# Trying substitutions in a nanobody against a DUF4878 domain-containing protein

The target, a DUF4878 domain-containing protein from Alcaligenaceae: MSFGFFLTACGGSSKPYEKTAIEFIEAMYNGQGDKVQKMIYIPAEELKEPGIEEMVKGKMAAAAHDAKKQADQYGGLKNVTVLESSHDESGKRADVRLALAFKNGPEGSREERVDLIKDGSTWKVNLD

The starting nanobody, numbered sequentially like the target: QVQLVESGGGSVQAGGSLRLSCAASGNTFKKYAFGWFRQGPGKEREGVASISPEFGSTYYTDSVKGRFTISQDNAKNTIYLQMNSLKPEDTAMYFCAGSDILFGWLPSESDVDYWGRGTQVTVSS

Here is the predicted structure of the unmutated complex.
Amino acid sequence: MSFGFFLTACGGSSKPYEKTAIEFIEAMYNGQGDKVQKMIYIPAEELKEPGIEEMVKGKMAAAAHDAKKQADQYGGLKNVTVLESSHDESGKRADVRLALAFKNGPEGSREERVDLIKDGSTWKVNLD
Amino acid sequence: QVQLVESGGGSVQAGGSLRLSCAASGNTFKKYAFGWFRQGPGKEREGVASISPEFGSTYYTDSVKGRFTISQDNAKNTIYLQMNSLKPEDTAMYFCAGSDILFGWLPSESDVDYWGRGTQVTVSS
Repeated sequence: MSFGFFLTACGGSSKPYEKTAIEFIEAMYNGQGDKVQKMIYIPAEELKEPGIEEMVKGKMAAAAHDAKKQADQYGGLKNVTVLESSHDESGKRADVRLALAFKNGPEGSREERVDLIKDGSTWKVNLD
Repeated sequence: QVQLVESGGGSVQAGGSLRLSCAASGNTFKKYAFGWFRQGPGKEREGVASISPEFGSTYYTDSVKGRFTISQDNAKNTIYLQMNSLKPEDTAMYFCAGSDILFGWLPSESDVDYWGRGTQVTVSS
């Protein structure tokens, strides 16, 4: 019996899409642009367009750079906690809300929202 | 390159509501992070709330959490701050702010690239 079946309130994560969302945000705020870009969902029809993978890679590198710069202002990311998650009726789309804590934690509430799509057996991050 | 113009300020009794608007113009084809800062009498300007592009990251300072809501209408290039349950300590000049950052929030003045002129909010007891 996994905790993911019974629990989202304590911040634990046994649900695959919650684990993916946490990993994505951790990679982002640790500046891991190469890892982040591999987690992005790209529809099959868009994959046919020339340069799409390079464009996504460049965008994710810049985003991860910005995120790490912000985290470093507060000593780096400490942990990521799931506040709430849900999936649609098909089980192929999910939404995860996360709270971020930093090592030199400043005042204020910082949240991320990650939308995910199941691509085969693997969850990917859906860019909006 | 981007101009920000606030509106919707005014006077209200404690417990009331106001909705601030920030119209963005100029080079609006590029996505920006947006936020609201405020400066109360004799105080330094502080971040209140922000919303970022791509992923909808949000920030709220503790004193407004649960009472204020930031939102964005891309079709109108407008950022809103819905302020409910207003308190006298919310009295301040409110500034719209924008930044070229791609991911994250707008937590401090050092990250702001574009400022509005401000709109006054006064909350009477």

All structures and binding effects here were computed, not measured, and may be mistaken.

## CDR2 and CDR3 at the target's helices

The first trial made E54N in CDR2, where the binder's Glu54 formed a salt bridge with target Lys59. With asparagine there, binding was predicted to be poorer than for the starting design, the first incumbent. The complex could not be modelled reliably, but giving up a charge pair with nothing in return may have been the cost.

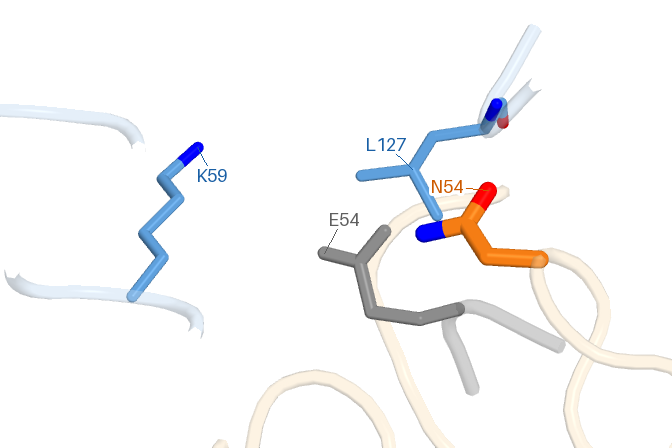
E54N near target Lys59 and Leu127, with the old side chain gray, the new one orange and target residues blue. Dashes in these pictures mark polar contacts in a single prediction; the text counts only contacts that most of the models share.

Next, F55Y added a hydroxyl to the binder's Phe55, which rested against target Phe24, Met60 and Leu127. With F55Y, the binder appeared in the calculations to bind far less tightly. No dependable structure emerged; this hydrophobic patch may have had little room for an extra, polar group.

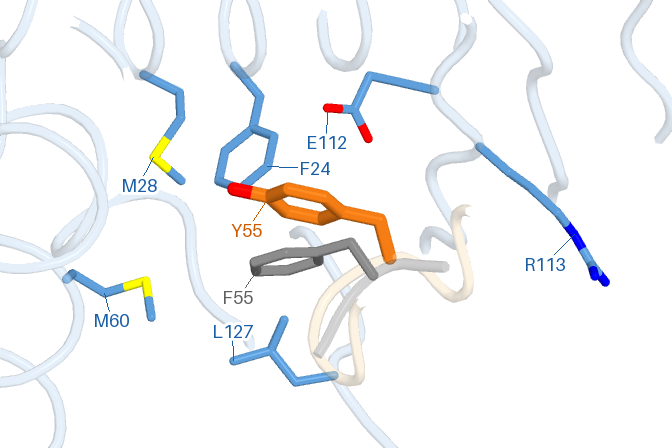
F55Y among target Phe24, Met28, Met60 and Leu127.

In CDR3, F103L replaced a ring lodged among target Met28, Tyr29, Ala63, Ala67 and Glu112. As a result, predicted affinity decreased. The binding mode was uncertain, but leucine probably filled this site less well than a broad aromatic ring.

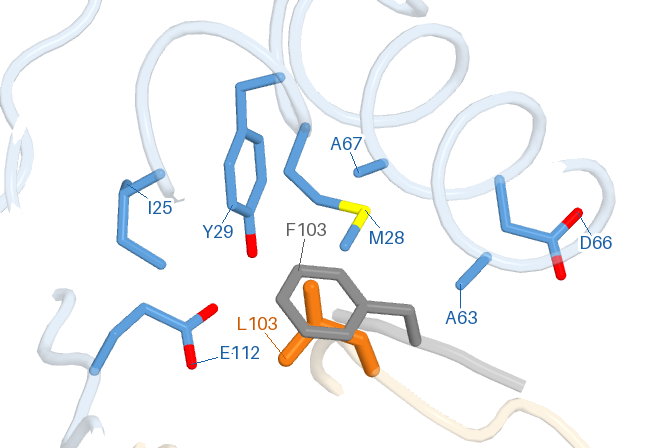
F103L beside target Met28, Tyr29, Ala63, Ala67 and Glu112.

E54S+I101R+G104F changed the binder's partner for target Lys59, an isoleucine lying against target Asp66, and a glycine that grazed target Tyr29 and Gln70. Our calculations indicated that the combination strongly disfavored complex formation. No trustworthy placement was found, and the lost salt bridge could not be separated from the bulk added to CDR3.

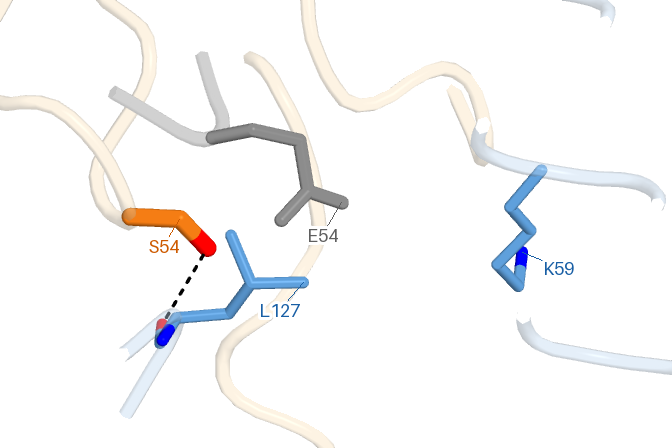
E54S near target Lys59 and Leu127.

F55L+S57K+F103M exchanged the binder's Phe55 and Phe103, both in mostly hydrophobic sites, along with Ser57, which hydrogen-bonded to target Glu112. Binding was expected to be much poorer, and the starting design remained the incumbent. The new contacts were unresolved. Removing both rings plausibly cost packing, though the lysine could also have contributed.

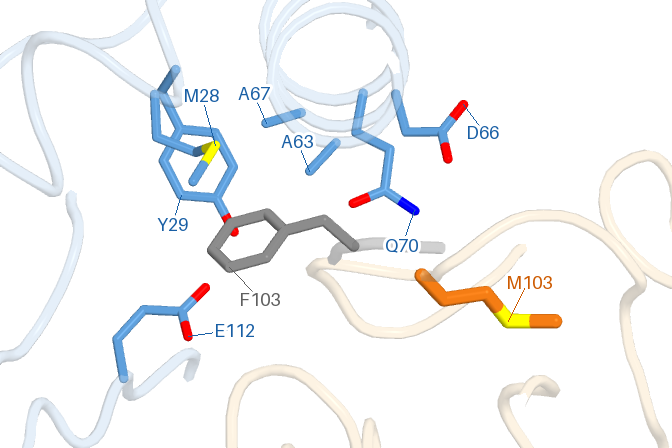
F103M laid onto the earlier design's pose, near target Met28, Tyr29, Ala63 and Glu112.

## Along the CDR3 loop

P107V altered a binder proline at the rim of the interface, in light contact with target Gln70, Gln73, Tyr74 and Arg110. With P107V, the binder was predicted to bind more tightly, and this design became the incumbent. Valine only brushed target Tyr74 and Arg110, so contacts did not explain the gain. Releasing proline's constraint on the backbone may have helped the loop settle.

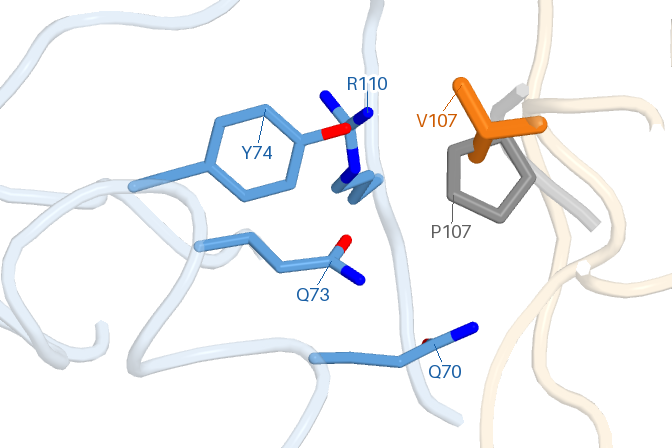
P107V near target Gln70, Gln73, Tyr74 and Arg110.

L102W+G104F+V107T followed. The binder's Leu102 sat against target Ala63 and made a backbone hydrogen bond to target Asp66, while its Gly104 and Val107 touched the target only lightly. Computed affinity fell sharply, and Val107 was kept. The model gave no reliable arrangement. Two new rings may have crowded the loop, but no single substitution could be blamed.

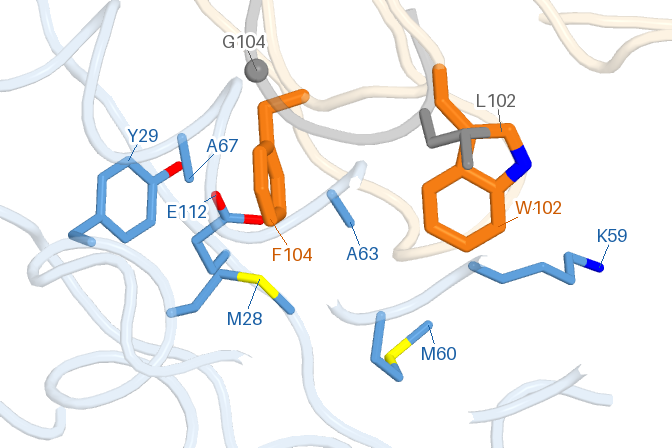
L102W and G104F near target Met28, Tyr29, Lys59 and Ala63.

## CDR2 at the target's strands, and the neighboring CDR3

Y59H changed the binder's Tyr59, which lay against target Arg110. Our calculations indicated that it disfavored complex formation. Histidine kept that contact and added a hydrogen bond to the backbone of target Ser109. Elsewhere, binder Leu102 gained contact with target Ala62, while binder Asp62 drew away from target Glu107. The smaller ring probably covered the arginine less well, and the new hydrogen bond did not appear to make up for it.

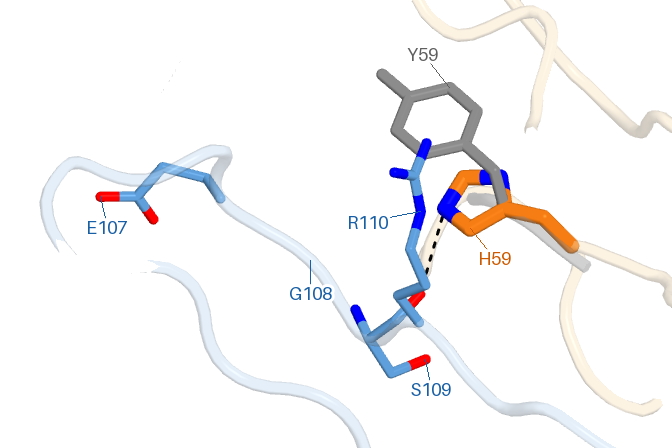
Y59H beside target Gly108, Ser109 and Arg110.

E54I+Y59W+F103W removed the binder's salt bridge to target Lys59 and enlarged two rings, one against target Arg110 and the other among target Met28, Tyr29, Ala63, Ala67 and Glu112. With these substitutions, binding was predicted to be far better, and the design became the incumbent, with Val107 retained.

The binder's Trp103 kept the old contacts, reached target Phe24 and hydrogen-bonded to target Tyr29 and Glu112. Its Trp59 covered target Gly108 as well as Arg110, whereas its Ile54 only skimmed target Leu127. Binder Phe55 left target Met60 for target Arg113, Val114 and Asp115, and binder Trp105 lost contact with target Phe102. Tryptophan offers a wider face and a hydrogen-bond donor, which plausibly suited these sites, but the trial did not apportion the credit. It did suggest that the salt bridge was dispensable in this setting.

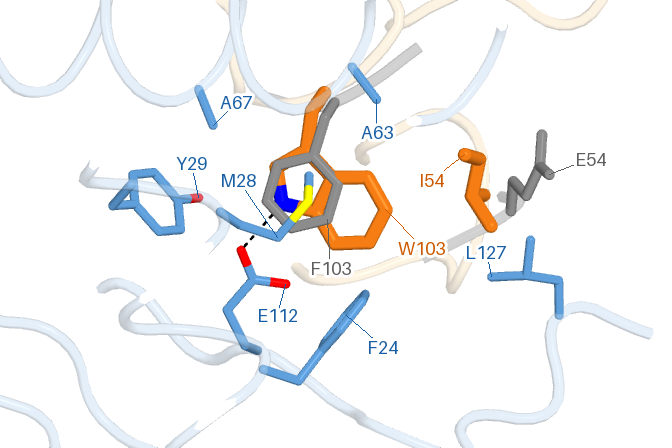
F103W and E54I with target Phe24, Met28, Tyr29, Glu112 and Leu127.

F55Y+T58Y+W59R concerned three CDR2 residues. Phe55 now lay across target Arg113 to Asp115 and Val125 to Leu127, Thr58 paired backbone to backbone with target Glu111, and Trp59 covered target Gly108 and Arg110. The variant was predicted to bind much less tightly. Binder Tyr55 gained hydrogen bonds to the backbone of target Asp115 and Asn126, but Tyr58 lost the backbone pairing and Arg59 brought positive charge close to target Arg110. Binder Trp103 also gained contact with target Leu127 while easing off target Glu112. Repulsion and disturbed strand pairing may together have outweighed the new bonds.

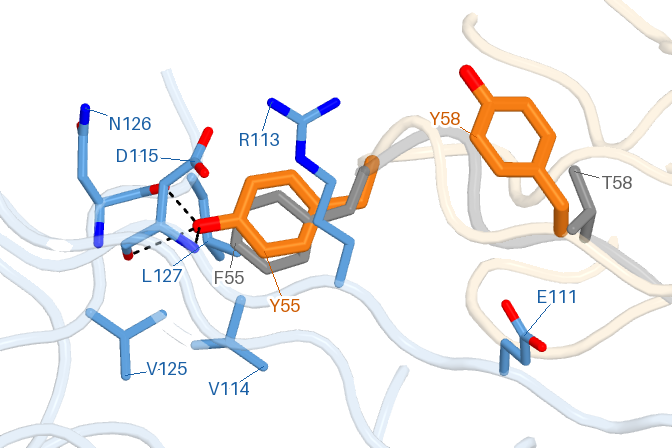
F55Y and T58Y along target Glu111, Arg113, Asp115, Asn126 and Leu127.

## Individual side chains in CDR2 and CDR3

I101V shortened the binder's Ile101, by then only in marginal contact with target Asp66. As a result, predicted affinity decreased. Valine made the same faint contact, so the interface offered no explanation; isoleucine may have helped support the loop itself.

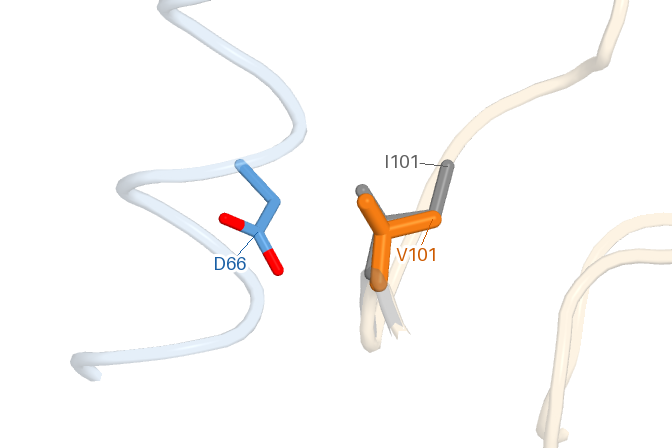
I101V near target Asp66.

W59R was then tried alone, replacing the binder's ring over target Gly108 and Arg110. Our calculations indicated that it strongly disfavored complex formation. No credible structure resulted, but losing the aromatic face and setting one arginine against another was a likely cause. Together with Y59H, this pointed to a preference for a large, uncharged ring.

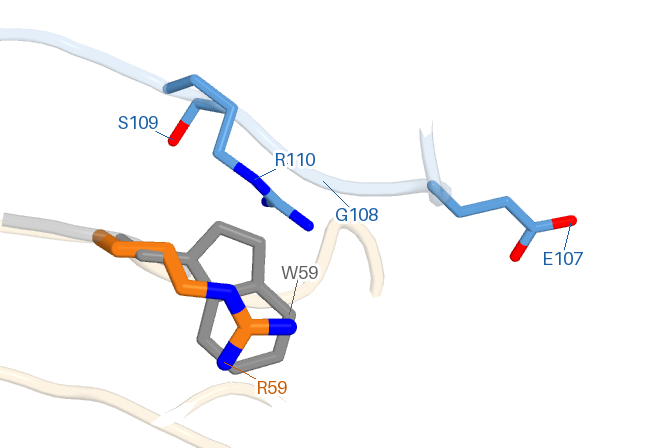
W59R near target Glu107, Gly108, Ser109 and Arg110.

W103L replaced the binder tryptophan that reached from target Phe24 to Ala67 and hydrogen-bonded to target Tyr29 and Glu112. With leucine in its place, binding was expected to be much poorer. Leucine touched only target Met28, Tyr29 and Ala67 and made neither hydrogen bond. Binder Phe55 shifted toward target Phe24 and Met28, abandoning target Arg113 to Asp115. A large ring at 103 thus seemed both to fill its own site and to influence where CDR2 sat.

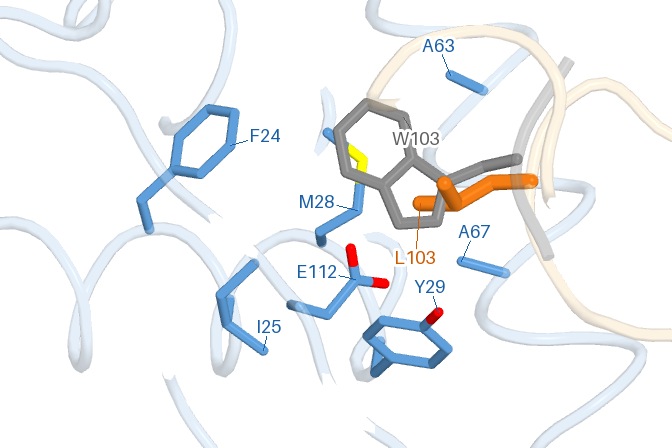
W103L among target Phe24, Met28, Tyr29, Ala63, Ala67 and Glu112.

F55W enlarged the binder ring lying over target Arg113 to Asp115 and Val125 to Leu127. With F55W, the binder appeared in the model to bind far less tightly. Yet tryptophan kept those contacts, added target Phe24 and hydrogen-bonded to the backbone of target Asn126. The contacts did not account for the loss. As with tyrosine, a bigger, more polar ring may have fitted only with strain.

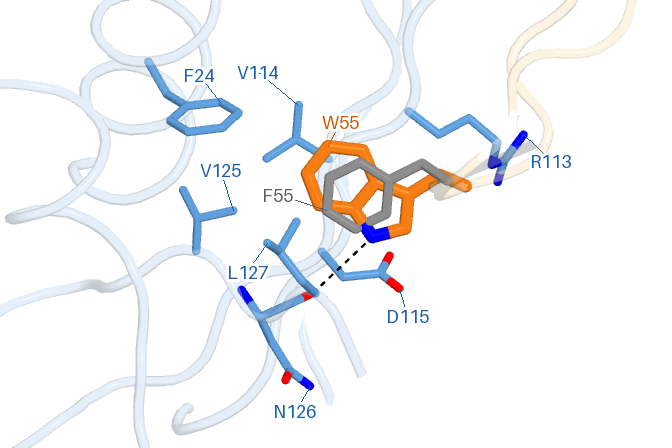
F55W with target Phe24, Arg113 to Asp115, and Val125 to Leu127.

## Backbone hydrogen bonds and the side chains around them

T58I+L102R+W105Q changed binder residues whose backbones bonded to target Glu111, Asp66 and Gln70, respectively. Leu102 also leaned on target Ala62 and Ala63, and Trp105 on target Tyr29, Leu100, Arg110 and Glu112. Computed affinity dropped steeply. Binder Arg102 formed a salt bridge with target Asp66, and binder Lys65 another with target Glu111. However, Ile58 made no lasting contact, and Gln105 kept only its backbone bond. Exposed salt bridges often yield little, and these probably could not repay the lost packing and strand pairing.

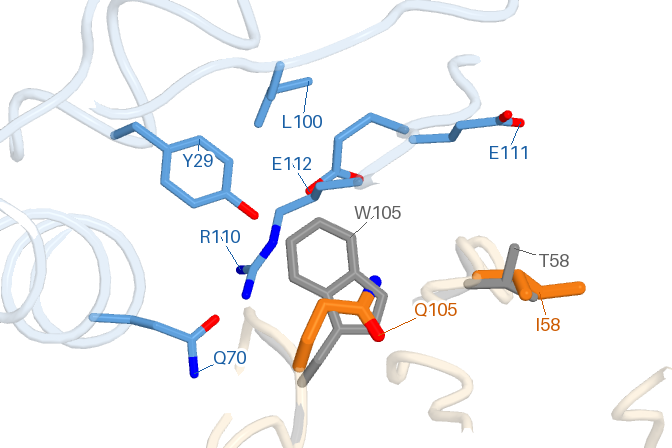
W105Q and T58I near target Tyr29, Gln70, Leu100, Arg110 and Glu111.

L102Q put a polar side chain where the binder's Leu102 met target Ala62 and Ala63 and bonded through its backbone to target Asp66. Our calculations indicated that it was roughly neutral toward complex formation, and the incumbent stayed. Glutamine preserved all these interactions, suggesting that the backbone bond and a moderately sized side chain mattered more than hydrophobicity.

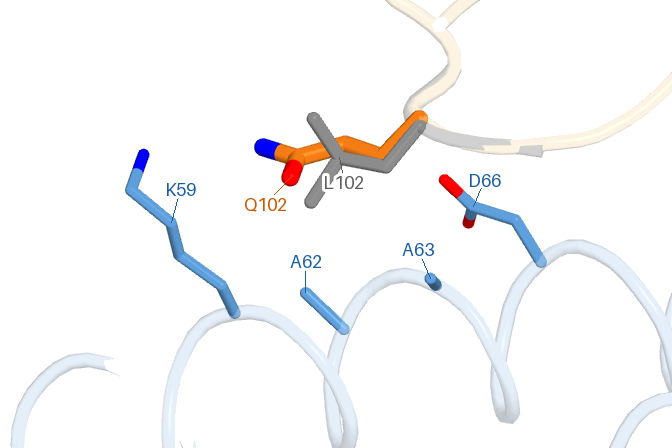
L102Q beside target Lys59, Ala62, Ala63 and Asp66.

T58N+I101Y+G104A altered the binder threonine paired with target Glu111, the isoleucine near target Asp66 and the glycine that grazed target Gln70. Binding was predicted to be much poorer, and the variant was set aside. Its placement was too uncertain to interpret. Disturbed strand pairing or a reshaped CDR3 could each have been responsible.

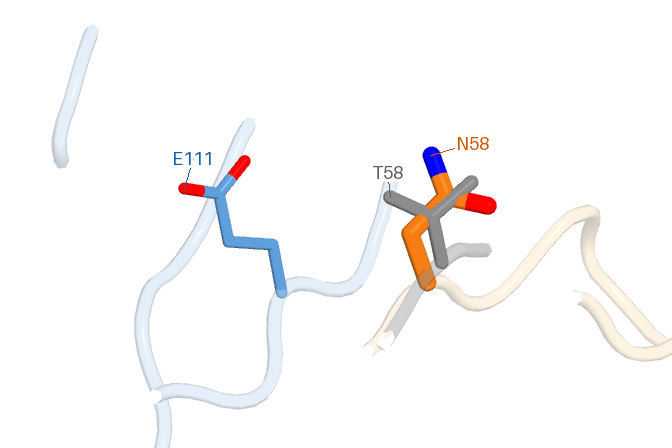
T58N next to target Glu111.

## What this target wants from a binder

The best design overall carried E54I+Y59W+F103W+P107V. It had a confidently modelled interface and was predicted to bind far better than the starting nanobody.

Its sequence: QVQLVESGGGSVQAGGSLRLSCAASGNTFKKYAFGWFRQGPGKEREGVASISPIFGSTWYTDSVKGRFTISQDNAKNTIYLQMNSLKPEDTAMYFCAGSDILWGWLVSESDVDYWGRGTQVTVSS

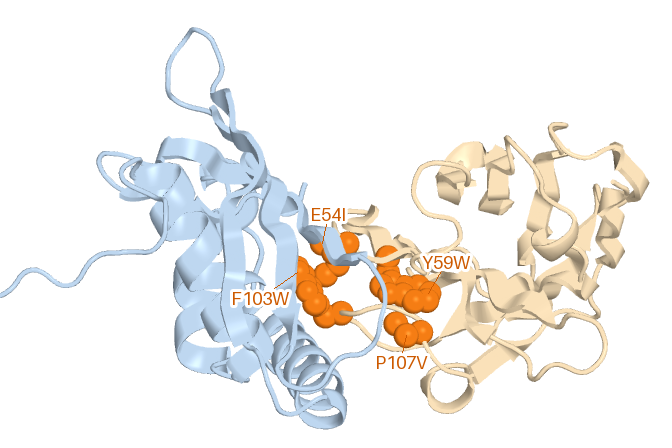
The final complex, with the target pale blue, the binder pale orange and the side chains that differ from the start as orange spheres.

The predictions favored an interface carried by aromatic side chains, each sized to its site. Binder position 103 wanted a large ring, with tryptophan filling the space around target Phe24, Met28 and Tyr29 and hydrogen-bonding to target Tyr29 and Glu112. Position 59 suited a broad, uncharged ring over target Arg110, and position 55 preferred phenylalanine to tyrosine or tryptophan. Binder Trp105 also made extensive contact, although it was never changed alone.

Hydrogen bonds appeared to hold those rings in register. The backbones of binder Thr58 and Tyr60 paired with target Glu111 and Ser109, those of binder Leu102 and Trp105 bonded to target Asp66 and Gln70, and binder Ser57 engaged target Glu112 and Arg113. At the binder's margins, the calculations preferred valine to proline at 107 and isoleucine to valine at 101, and accepted glutamine at 102.

The predictions argued against positive charge at binder position 59, a smaller aliphatic residue at 103 and a larger ring at 55. Replacing binder Thr58 or Gly104 also looked risky, though both were changed only in combinations. New hydrogen bonds and salt bridges did not by themselves signal better predicted binding, especially where they came with lost packing or backbone pairing.